# Fitting a nanobody to bacterial nicotinamidase

A tryptophan in a loop of bacterial nicotinamidase lies at the center of the site this nanobody is designed to cover. Around it are nonpolar side chains, tyrosines, a glycine-rich stretch and several charged groups. All structures and binding effects described here are model predictions, and experiments might show otherwise.

Target sequence: MDSLVIVDCQYDFIDGSLACSGSHEAVAYLINFINRHEMEVLYTSDWHSPANRSFKVNGGIWPIHCVAGEKGSALDRHFFADIIDVKNRPNEENIFHKGMDDIVEEYSAFHGINKKGIPLGTMVTDHVYVGGIASEYCVKETVFELLKAGHKVTLLVKGLGYVDYNGHLVAIDAMKKLGVEILE

Starting nanobody: QVQLVESGGGLVQAGGSLRLSCAASGRTSEIYVMAWFRRAPGKEREFVAAIHVGFGFTYYTDSVKGRFTISRDHAKNTVSLQMNSLRPEDTAVYYCAAARRPSGFQEDYDSWGQGTRVTVSA

Predicted complex (target, then binder):
């Protein structure tokens, strides 16, 4: 059984303060993919304190986003409602939080931790499917860490949200050149 | 590695305008933020402006707000700084910088250009 990593499908990246293109379509595709394939599903989330130094109010350049426990940090509700196999719905064991350190910018979800403190990178299988938001940043960085750890990675292109379409294409090409299988 | 090359510096009278450009090459997919810093004679290097290359969010130090505009040309991997209503105190060497982290702090920037000199005469 392979694993699927769903990167940062959170409201702030879908239609909130950092809304990305294609995010709604990506979420719908990923849910359909989960319902049609036998996989272990793992979710990642940006999970910032209000004091995060990347925010404009704290000297950075990001708008406030994905603050722990607020609506913008929540995973899309359809992952809870529309996944047939209840074990693959988001829960305390399969949600991995990143970005909790106020002074470290953590793009990759590889070292994200669940409620028990278990890192995502120790929970994935040898072959990992990846989708989520955004192609150019957290998705790409997570894929790079998975490759560095020796995993085979398949990228679900229709399951990607992105900031800029050209940047999205560049990111996909960069991952392909490093040996990522591209599933269109 | 990322290489940054500034251009557009020169001599201009107070009240005038100048446009700086910074061209990025190399591993540009590693660039998430581009910024301008400046060093006036006898002073420390200070932050001027930054732009997130994807989202386009901008940030300016207070002394340049309303006079300077940072912008990005997606097709050319180029960031520009349009400097209007220039003052003698804007005289400095201007440096382009790139980072993965969105910051106004120079220690967070991984790559730096050689700098371009701007002189504003009274």
């Amino acid at each position: 059984m392979d694993s699927l990593v769903i990167v940062d499908c959170q409201y702030d990246f879908i239609d909130g303060s950092l809304a990305c293109s294609g995010s709604h379509e990506a979420v719908a595709y990923l849910i359909n993919f989960i319902n049609r394939h036998e996989m272990e599903v793992l979710y990642t989330s940006d999970w910032h304190s209000p004091a995060n130094r990347s925010f404009k109010v704290n000297g950075g350049i990001w708008p406030i986003h994905c603050v722990a426990g607020e609506k913008g940090s929540a995973l899309d509700r359809h992952f809870f409602a529309d996944i047939i196999d209840v074990k693959n719905r988001p829960n305390e064991e399969n949600i991995f939080h990143k970005g909790m350190d106020d002074i470290v910018e953590e793009y990759s979800a590889f070292h994200g931790i669940n409620k028990k403190g278990i890192p995502l990178g120790t929970m994935v299988t040898d072959h990992v499917y990846v989708g989520g938001i955004a192609s150019e940043y957290c998705v790409k960085e997570t894929v790079f860490e998975l490759l560095k750890a020796g995993h085979k990675v398949t990228l679900l292109v229709k399951g990607l949200g992105y900031v800029d379409y050209n940047g999205h294409l560049v990111a996909i090409d960069a991952m392909k050149k490093l040996g990522v299988e591209i599933l269109e | 590695q990322v290489q940054l090359v500034e251009s557009g510096g020169g001599l201009v009278q107070a009240g005038g305008s100048l446009r700086l450009s910074c061209a990025a090459s190399g591993r540009t997919s590693e660039i998430y933020v581009m910024a301008w810093f400046r060093r006036a004679p006898g002073k420390e290097r200070e932050f001027v402006a930054a732009i997130h290359v994807g989202f386009g969010f901008t940030y300016y130090t207070d002394s340049v707000k309303g006079r300077f505009t940072i912008s990005r040309d997606h097709a050319k991997n180029t960031v520009s700084l349009q400097m209007n209503s220039l003052r003698p105190e804007d005289t400095a060497v201007y440096y382009c910088a790139a980072a993965r982290r969105p910051s106004g702090f120079q220690e967070d920037y991984d790559s730096w250009g050689q700098g371009t000199r701007v002189t504003v005469s009274a």

Residues are numbered sequentially along each chain, without an antibody numbering scheme. The nanobody uses all three of its binding loops. CDR1 reaches the target's helical Lys140 and Glu141, CDR2 covers a nonpolar patch around target Leu18 and Trp62, and CDR3 lies across target Ile61, Glu105 and Tyr107. Each round alters the best design so far and is judged against it.

## CDR3 and CDR1 around the tryptophan loop

Round 1 makes the change Pro102Val in CDR3, where the proline rests against target Ile61, Trp62 and Glu105. In this variant, the predicted bond with the target is weaker than in the starting design, which is kept. No reliable binding geometry emerges. Valine is similar in size and also nonpolar, so proline's ring shape or its restraint on the backbone probably matters.

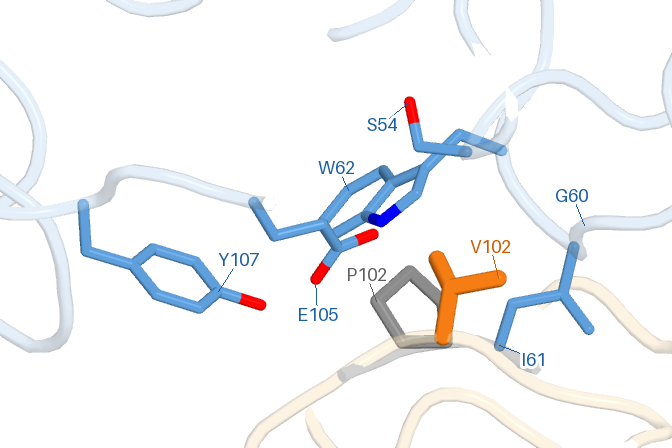
Pro102Val beside target Ile61, Trp62 and Glu105, with the old side chain gray, the new one orange and target residues blue. These views use one predicted model apiece and draw its polar contacts as dashes; only those that persist from model to model count as bonds in the text.

Round 2 combines Ser29Gly + Tyr32Ile + Pro102Leu, altering the same proline and two CDR1 residues. Ser29 hydrogen-bonds through its backbone to target Lys140, while Tyr32 lies against target Tyr107 and Tyr137 and hydrogen-bonds to Glu141. Predicted affinity falls sharply relative to the starting design. The variant cannot be placed with confidence, and the loss cannot be assigned to any one change.

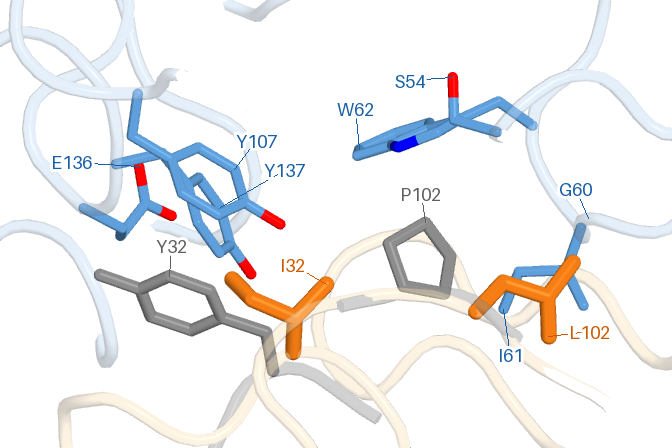
Pro102Leu and Tyr32Ile, overlaid on the earlier pose, near target Ile61, Trp62, Tyr107 and Tyr137.

Round 3 tries Phe105Tyr in CDR3, where the phenyl ring leans on target Arg53. The computed outcome is no real change in binding, so phenylalanine stays. Tyrosine makes the same contact, suggesting that the shared ring does the work.

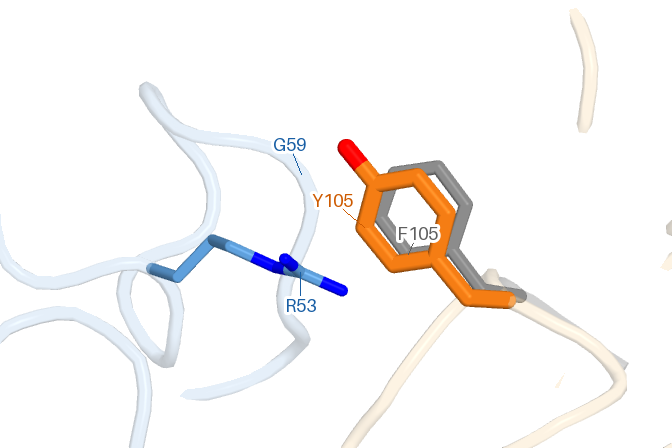
Phe105Tyr beside target Arg53 and Gly59.

## The CDR2 center and the flanking contacts

Round 4 introduces His52Asp in CDR2, replacing a ring that touches target Ile61, Trp62 and Tyr137. Predicted affinity turns out much higher, and this variant becomes the best design so far. Asp52 both touches target Trp62 and hydrogen-bonds to it, a natural pairing of carboxylate and indole NH.

Other binder residues adjust. The Gly54 backbone gains a hydrogen bond to target Tyr137, Phe55 trades contact with target Trp62 for Tyr137, and Pro102 reaches target Ser54. The smaller side chain may let the loops settle more closely, so the gain need not come from its own hydrogen bond alone.

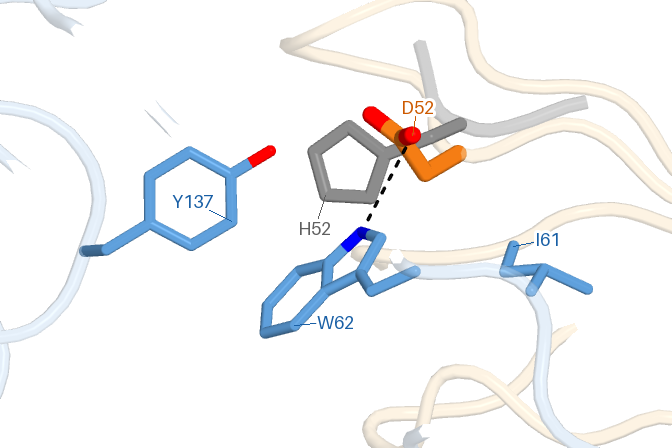
His52Asp among target Ile61, Trp62 and Tyr137.

Round 5 adds Ser29Phe to the Asp52 design, at the CDR1 position whose backbone bonds to target Lys140. In silico, affinity declines steeply relative to the best design so far. No dependable complex is found. Although the original contact uses the backbone, a bulky ring could crowd or reshape the loop that presents it.

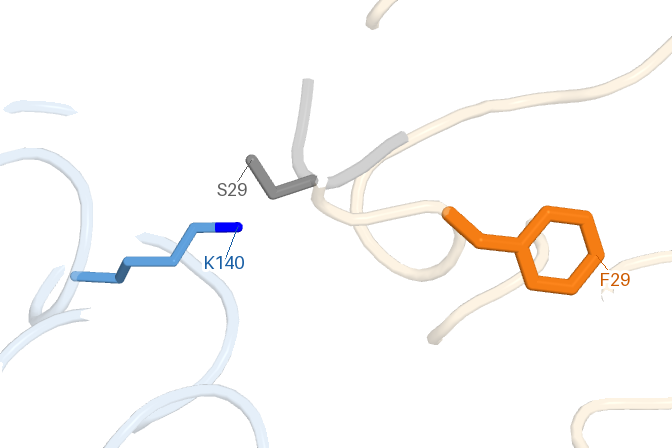
Ser29Phe, overlaid on the earlier pose, near target Lys140.

Round 6 tests Phe105Tyr with Asp52 present, where the phenyl ring meets target Gly59 as well as Arg53. Computationally, this binder performs comparably to the best design so far, and it is not kept. Tyrosine preserves those contacts, and its hydroxyl again brings no evident benefit.

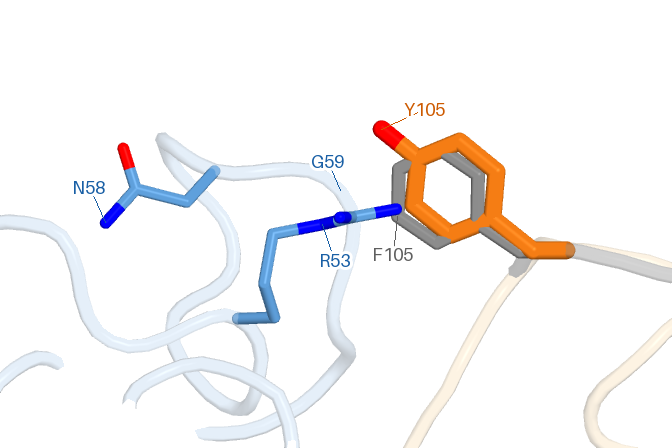
Phe105Tyr beside target Arg53, Asn58 and Gly59.

Round 7 makes Ala50Met in CDR2, where the alanine's methyl group touches target Ile61. The modelled bond with the target is far weaker than in the best design so far. The nanobody's placement becomes uncertain, plausibly because methionine is too long for the available space.

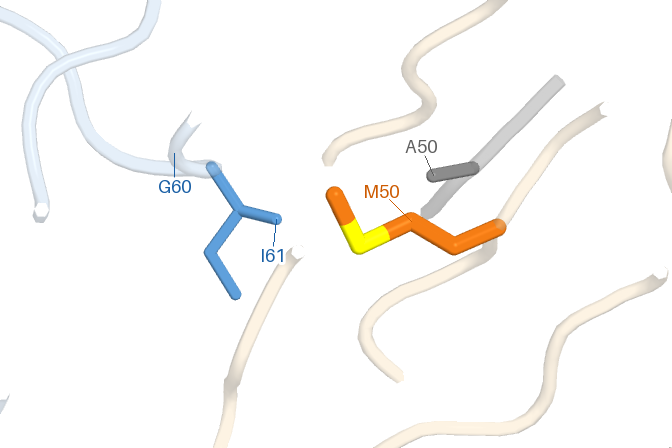
Ala50Met next to target Gly60 and Ile61.

## The tyrosines and the charged helix

Round 8 combines Tyr32His + Val33Tyr + Gly54Glu. Binder Tyr32 now lies against target Tyr107, Tyr137 and Glu141 and hydrogen-bonds to Lys140 and Glu141. Binder Val33 touches target Ile61, and the Gly54 backbone bonds to target Tyr137. Expected affinity falls far below that of the best design so far. With no trustworthy structure, lost tyrosine contacts and crowding by the larger side chains both remain possible causes.

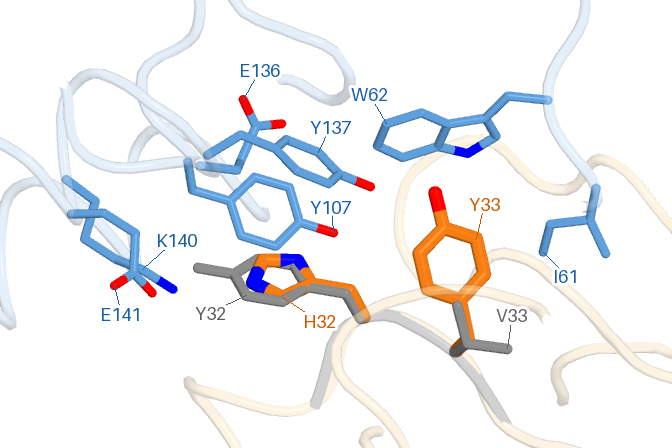
Tyr32His and Val33Tyr, overlaid on the earlier pose, near target Ile61, Tyr107, Tyr137 and Glu141.

Round 9 changes only that tyrosine, with Tyr32Lys, beside the same target rings and helix. The predicted outcome is a large loss of binding. No clear bound arrangement results. Lysine could in principle pair with target Glu141, but it lacks a flat ring and may be repelled by target Lys140.

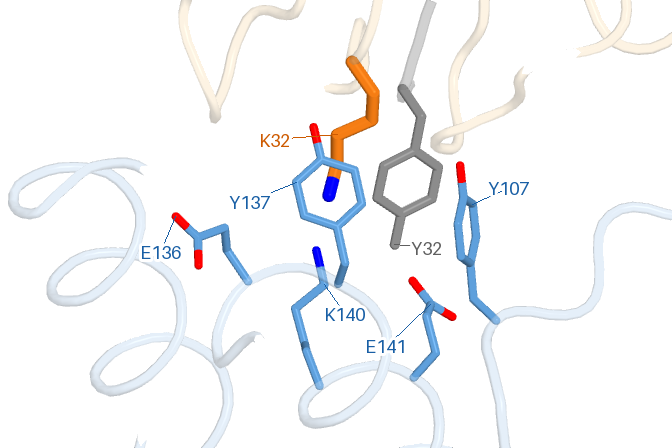
Tyr32Lys facing target Tyr107, Tyr137, Lys140 and Glu141.

## The nonpolar patch under CDR2

Round 10 applies Phe55Arg + Ser103Thr + Gln106Glu. Binder Phe55 covers target Leu18, Cys20, Tyr137 and Val163. In CDR3, Ser103 only grazes target Gly59, Gly60 and Ile61, and Gln106 has no lasting contact. Computed affinity turns out much lower than for the best design so far, and the binding geometry is unresolved. Placing a charge on the nonpolar patch is a likely cause, though this round does not isolate it.

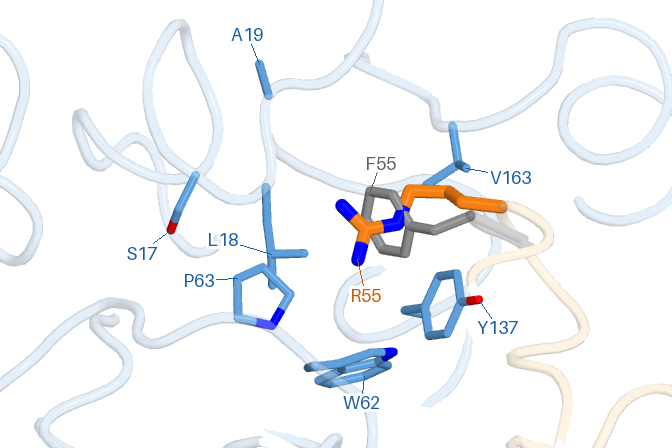
Phe55Arg, overlaid on the earlier pose, near target Leu18, Trp62, Tyr137 and Val163.

Round 11 applies Val53Thr + Phe55Trp + Phe105Tyr. Binder Val53 has no consistent target contact, Phe55 covers the nonpolar patch, and Phe105 meets target Arg53 and Gly59. In silico, affinity improves over the best design so far, and all three changes are carried forward.

Trp55 keeps the phenylalanine's contacts, reaches target Trp62 and hydrogen-bonds to the backbone of target Ala19. Thr53 brushes target Tyr137, and Tyr105 adds a hydrogen bond to the backbone of target Asn58. Asp52 still touches target Trp62 but loses its hydrogen bond. The broader indole, with its NH donor, plausibly suits the patch, but the gain can be credited only to the combination.

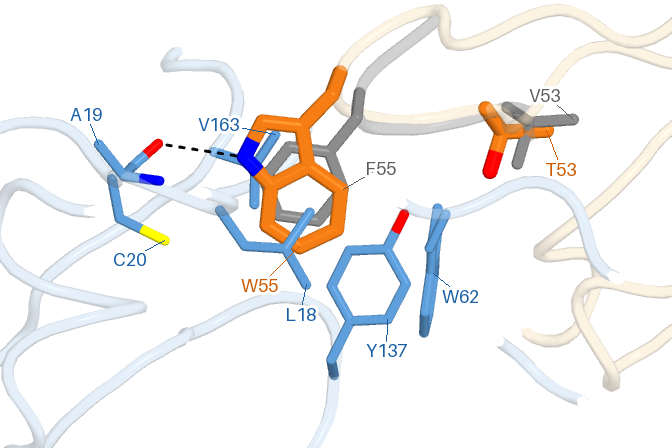
Phe55Trp and Val53Thr with target Leu18, Ala19, Cys20, Trp62, Tyr137 and Val163.

Round 12 makes Gly54Met, at the CDR2 glycine whose backbone bonds to target Tyr137. Computationally, this binder compares very unfavorably with the best design so far. Methionine touches target Glu136, Tyr137 and Val163, but the backbone bond disappears and binder Asp52 loses contact with target Trp62. The added bulk seems to lift the loop out of position, showing how new contacts can cost more than they provide.

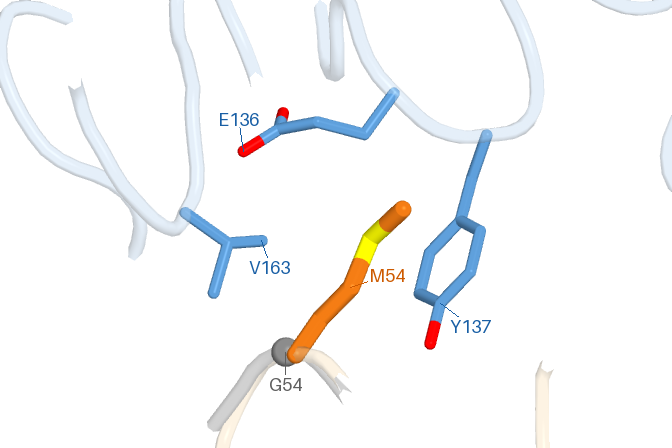
Gly54Met against target Glu136, Tyr137 and Val163.

## The CDR3 edge and the aromatic contacts

Round 13 combines Arg101Met + Gly104Ser + Tyr105Val in CDR3. Arg101 lies against target Glu105, Gly104 shares a backbone hydrogen bond with target Gly59, and Tyr105 engages target Arg53, Asn58 and Gly59. The predicted bond with the target is far weaker than in the best design so far. No convincing complex forms in the model. Losing the ring or the positive charge near the glutamate could contribute, but their effects are not separated.

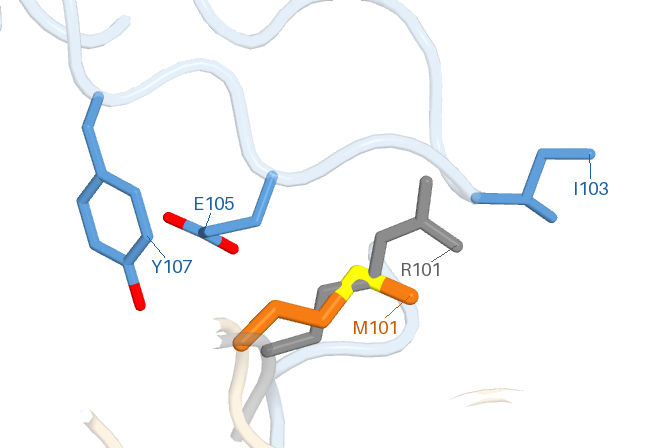
Arg101Met, overlaid on the earlier pose, near target Ile103, Glu105 and Tyr107.

Round 14 tests Tyr32Ala. The tyrosine rests against target Tyr107 and Tyr137 and now hydrogen-bonds to the target's Glu136 backbone as well as Lys140 and Glu141. Modelled affinity falls sharply relative to the best design so far, leaving no credible placement. Together with the lysine result, this suggests that the site favors a ring with a polar tip.

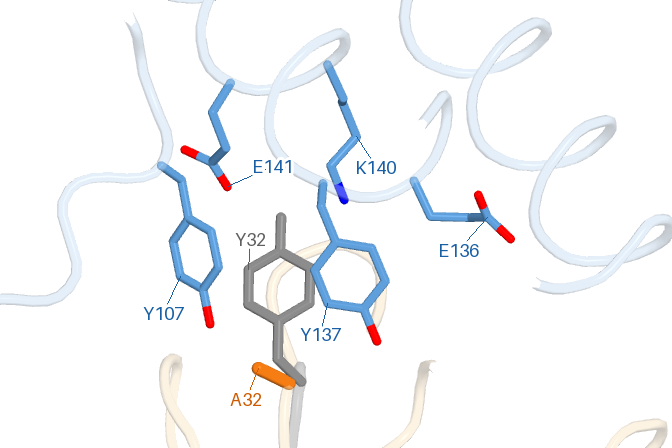
Tyr32Ala, overlaid on the earlier pose, near target Tyr107, Glu136, Tyr137, Lys140 and Glu141.

Round 15 tries Gly104Tyr, where the binder's backbone pairs with that of target Gly59. The expected outcome is no real change in binding, and glycine stays. Tyr104 keeps the backbone bond and lies against target Gly59 and Gly60, while binder Tyr105 loses its bond to target Asn58. There appears to be room for a ring here, with gains and losses perhaps cancelling.

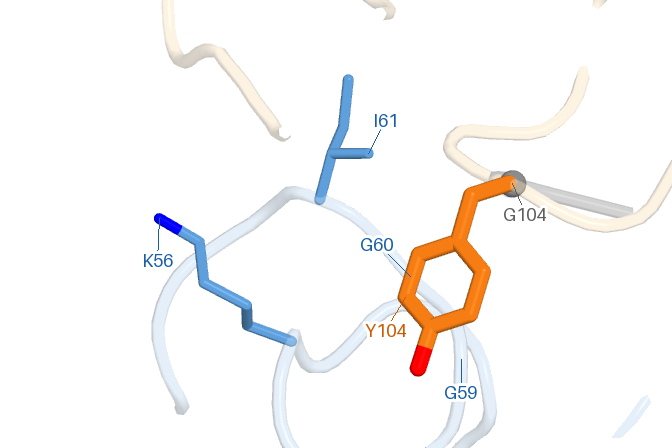
Gly104Tyr along target Lys56, Gly59, Gly60 and Ile61.

Round 16 combines Phe57Met + Gly104Leu + Tyr105Gln. In CDR2, Phe57 nestles against target Leu18, Trp62 and Pro63, while the two CDR3 residues meet target Arg53, Asn58 and Gly59. Predicted affinity turns out much lower than for the best design so far, with no well-defined complex. Since position 104 accepts tyrosine, losing one or both aromatic rings is the likelier explanation, though leucine may also contribute.

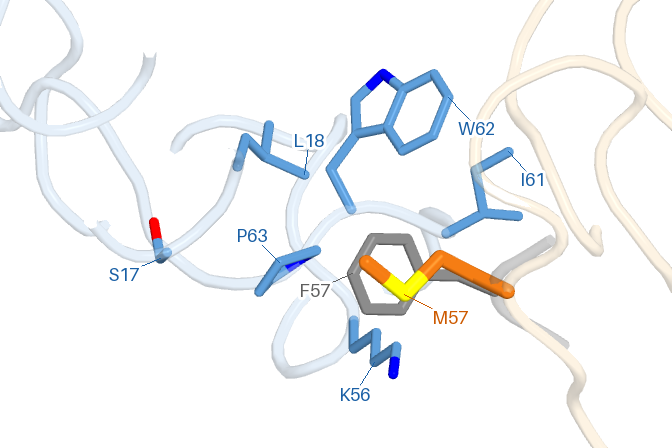
Phe57Met beside target Leu18, Trp62 and Pro63.

Round 17 makes Trp55Met, replacing the indole that spans the nonpolar patch and bonds to target Ala19. In silico, affinity declines greatly relative to the best design so far. The new contacts cannot be read reliably. Methionine is nonpolar too, so the patch apparently calls for a broad, rigid ring as well.

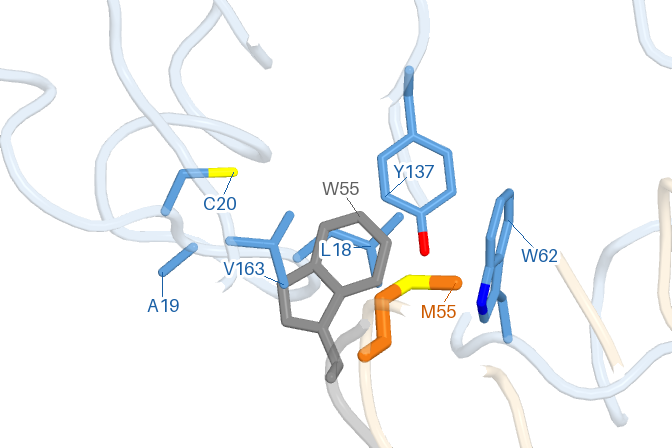
Trp55Met, overlaid on the earlier pose, near target Leu18, Ala19, Trp62 and Tyr137.

Round 18 introduces Arg100Gln in CDR3. The arginine forms a salt bridge with target Glu141 and a backbone hydrogen bond to target Tyr107. Computationally, this variant binds far less favorably than the best design so far. Glutamine only skims Tyr107, and binder Pro102 loses its contact with target Ser54 and its backbone bond with target Ile61. The salt bridge probably helps position the neighboring stretch of CDR3.

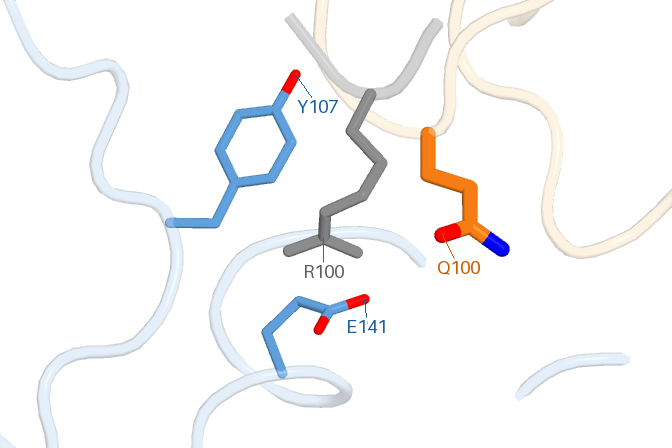
Arg100Gln with target Tyr107 and Glu141.

## The whole interface

The best design overall comes from round 11 and carries His52Asp + Val53Thr + Phe55Trp + Phe105Tyr. It is predicted to bind far better than the starting nanobody, and its interface is modelled with confidence.

Final nanobody: QVQLVESGGGLVQAGGSLRLSCAASGRTSEIYVMAWFRRAPGKEREFVAAIDTGWGFTYYTDSVKGRFTISRDHAKNTVSLQMNSLRPEDTAVYYCAAARRPSGYQEDYDSWGQGTRVTVSA

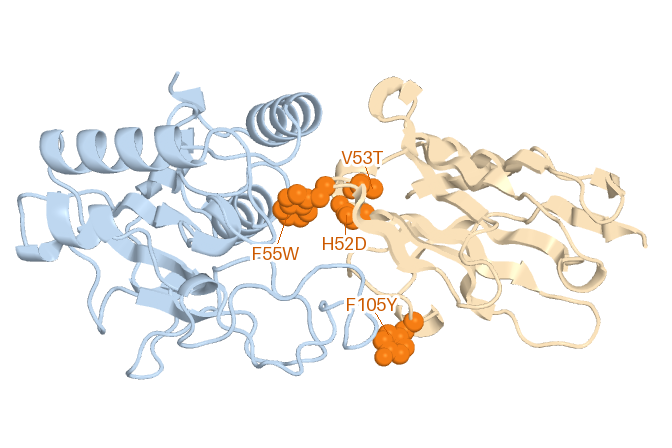
The final complex, with the target pale blue, the binder pale orange and the side chains that differ from the start as orange spheres.

In CDR2, the predictions favor a compact aspartate at binder position 52 beside target Trp62, glycine at 54, and a broad aromatic ring at 55 over the nonpolar patch. The best combination has tryptophan there, alongside Phe57, whose role is tested only with other changes. In the other loops, they favor tyrosine at 32 against the target's tyrosines and helix, arginine at 100 opposite target Glu141, and proline at 102 against target Ile61 and Trp62. The edge of CDR3 allows more choice, with glycine or tyrosine at 104 and phenylalanine or tyrosine at 105.

The predictions argue against adding bulk at binder positions 29, 50 and 54, removing the rings at 32, 55 and 102, or neutralizing the charge at 100. They favor a binder that covers the target's nonpolar surface with rings while its small residues let the loop backbones come close.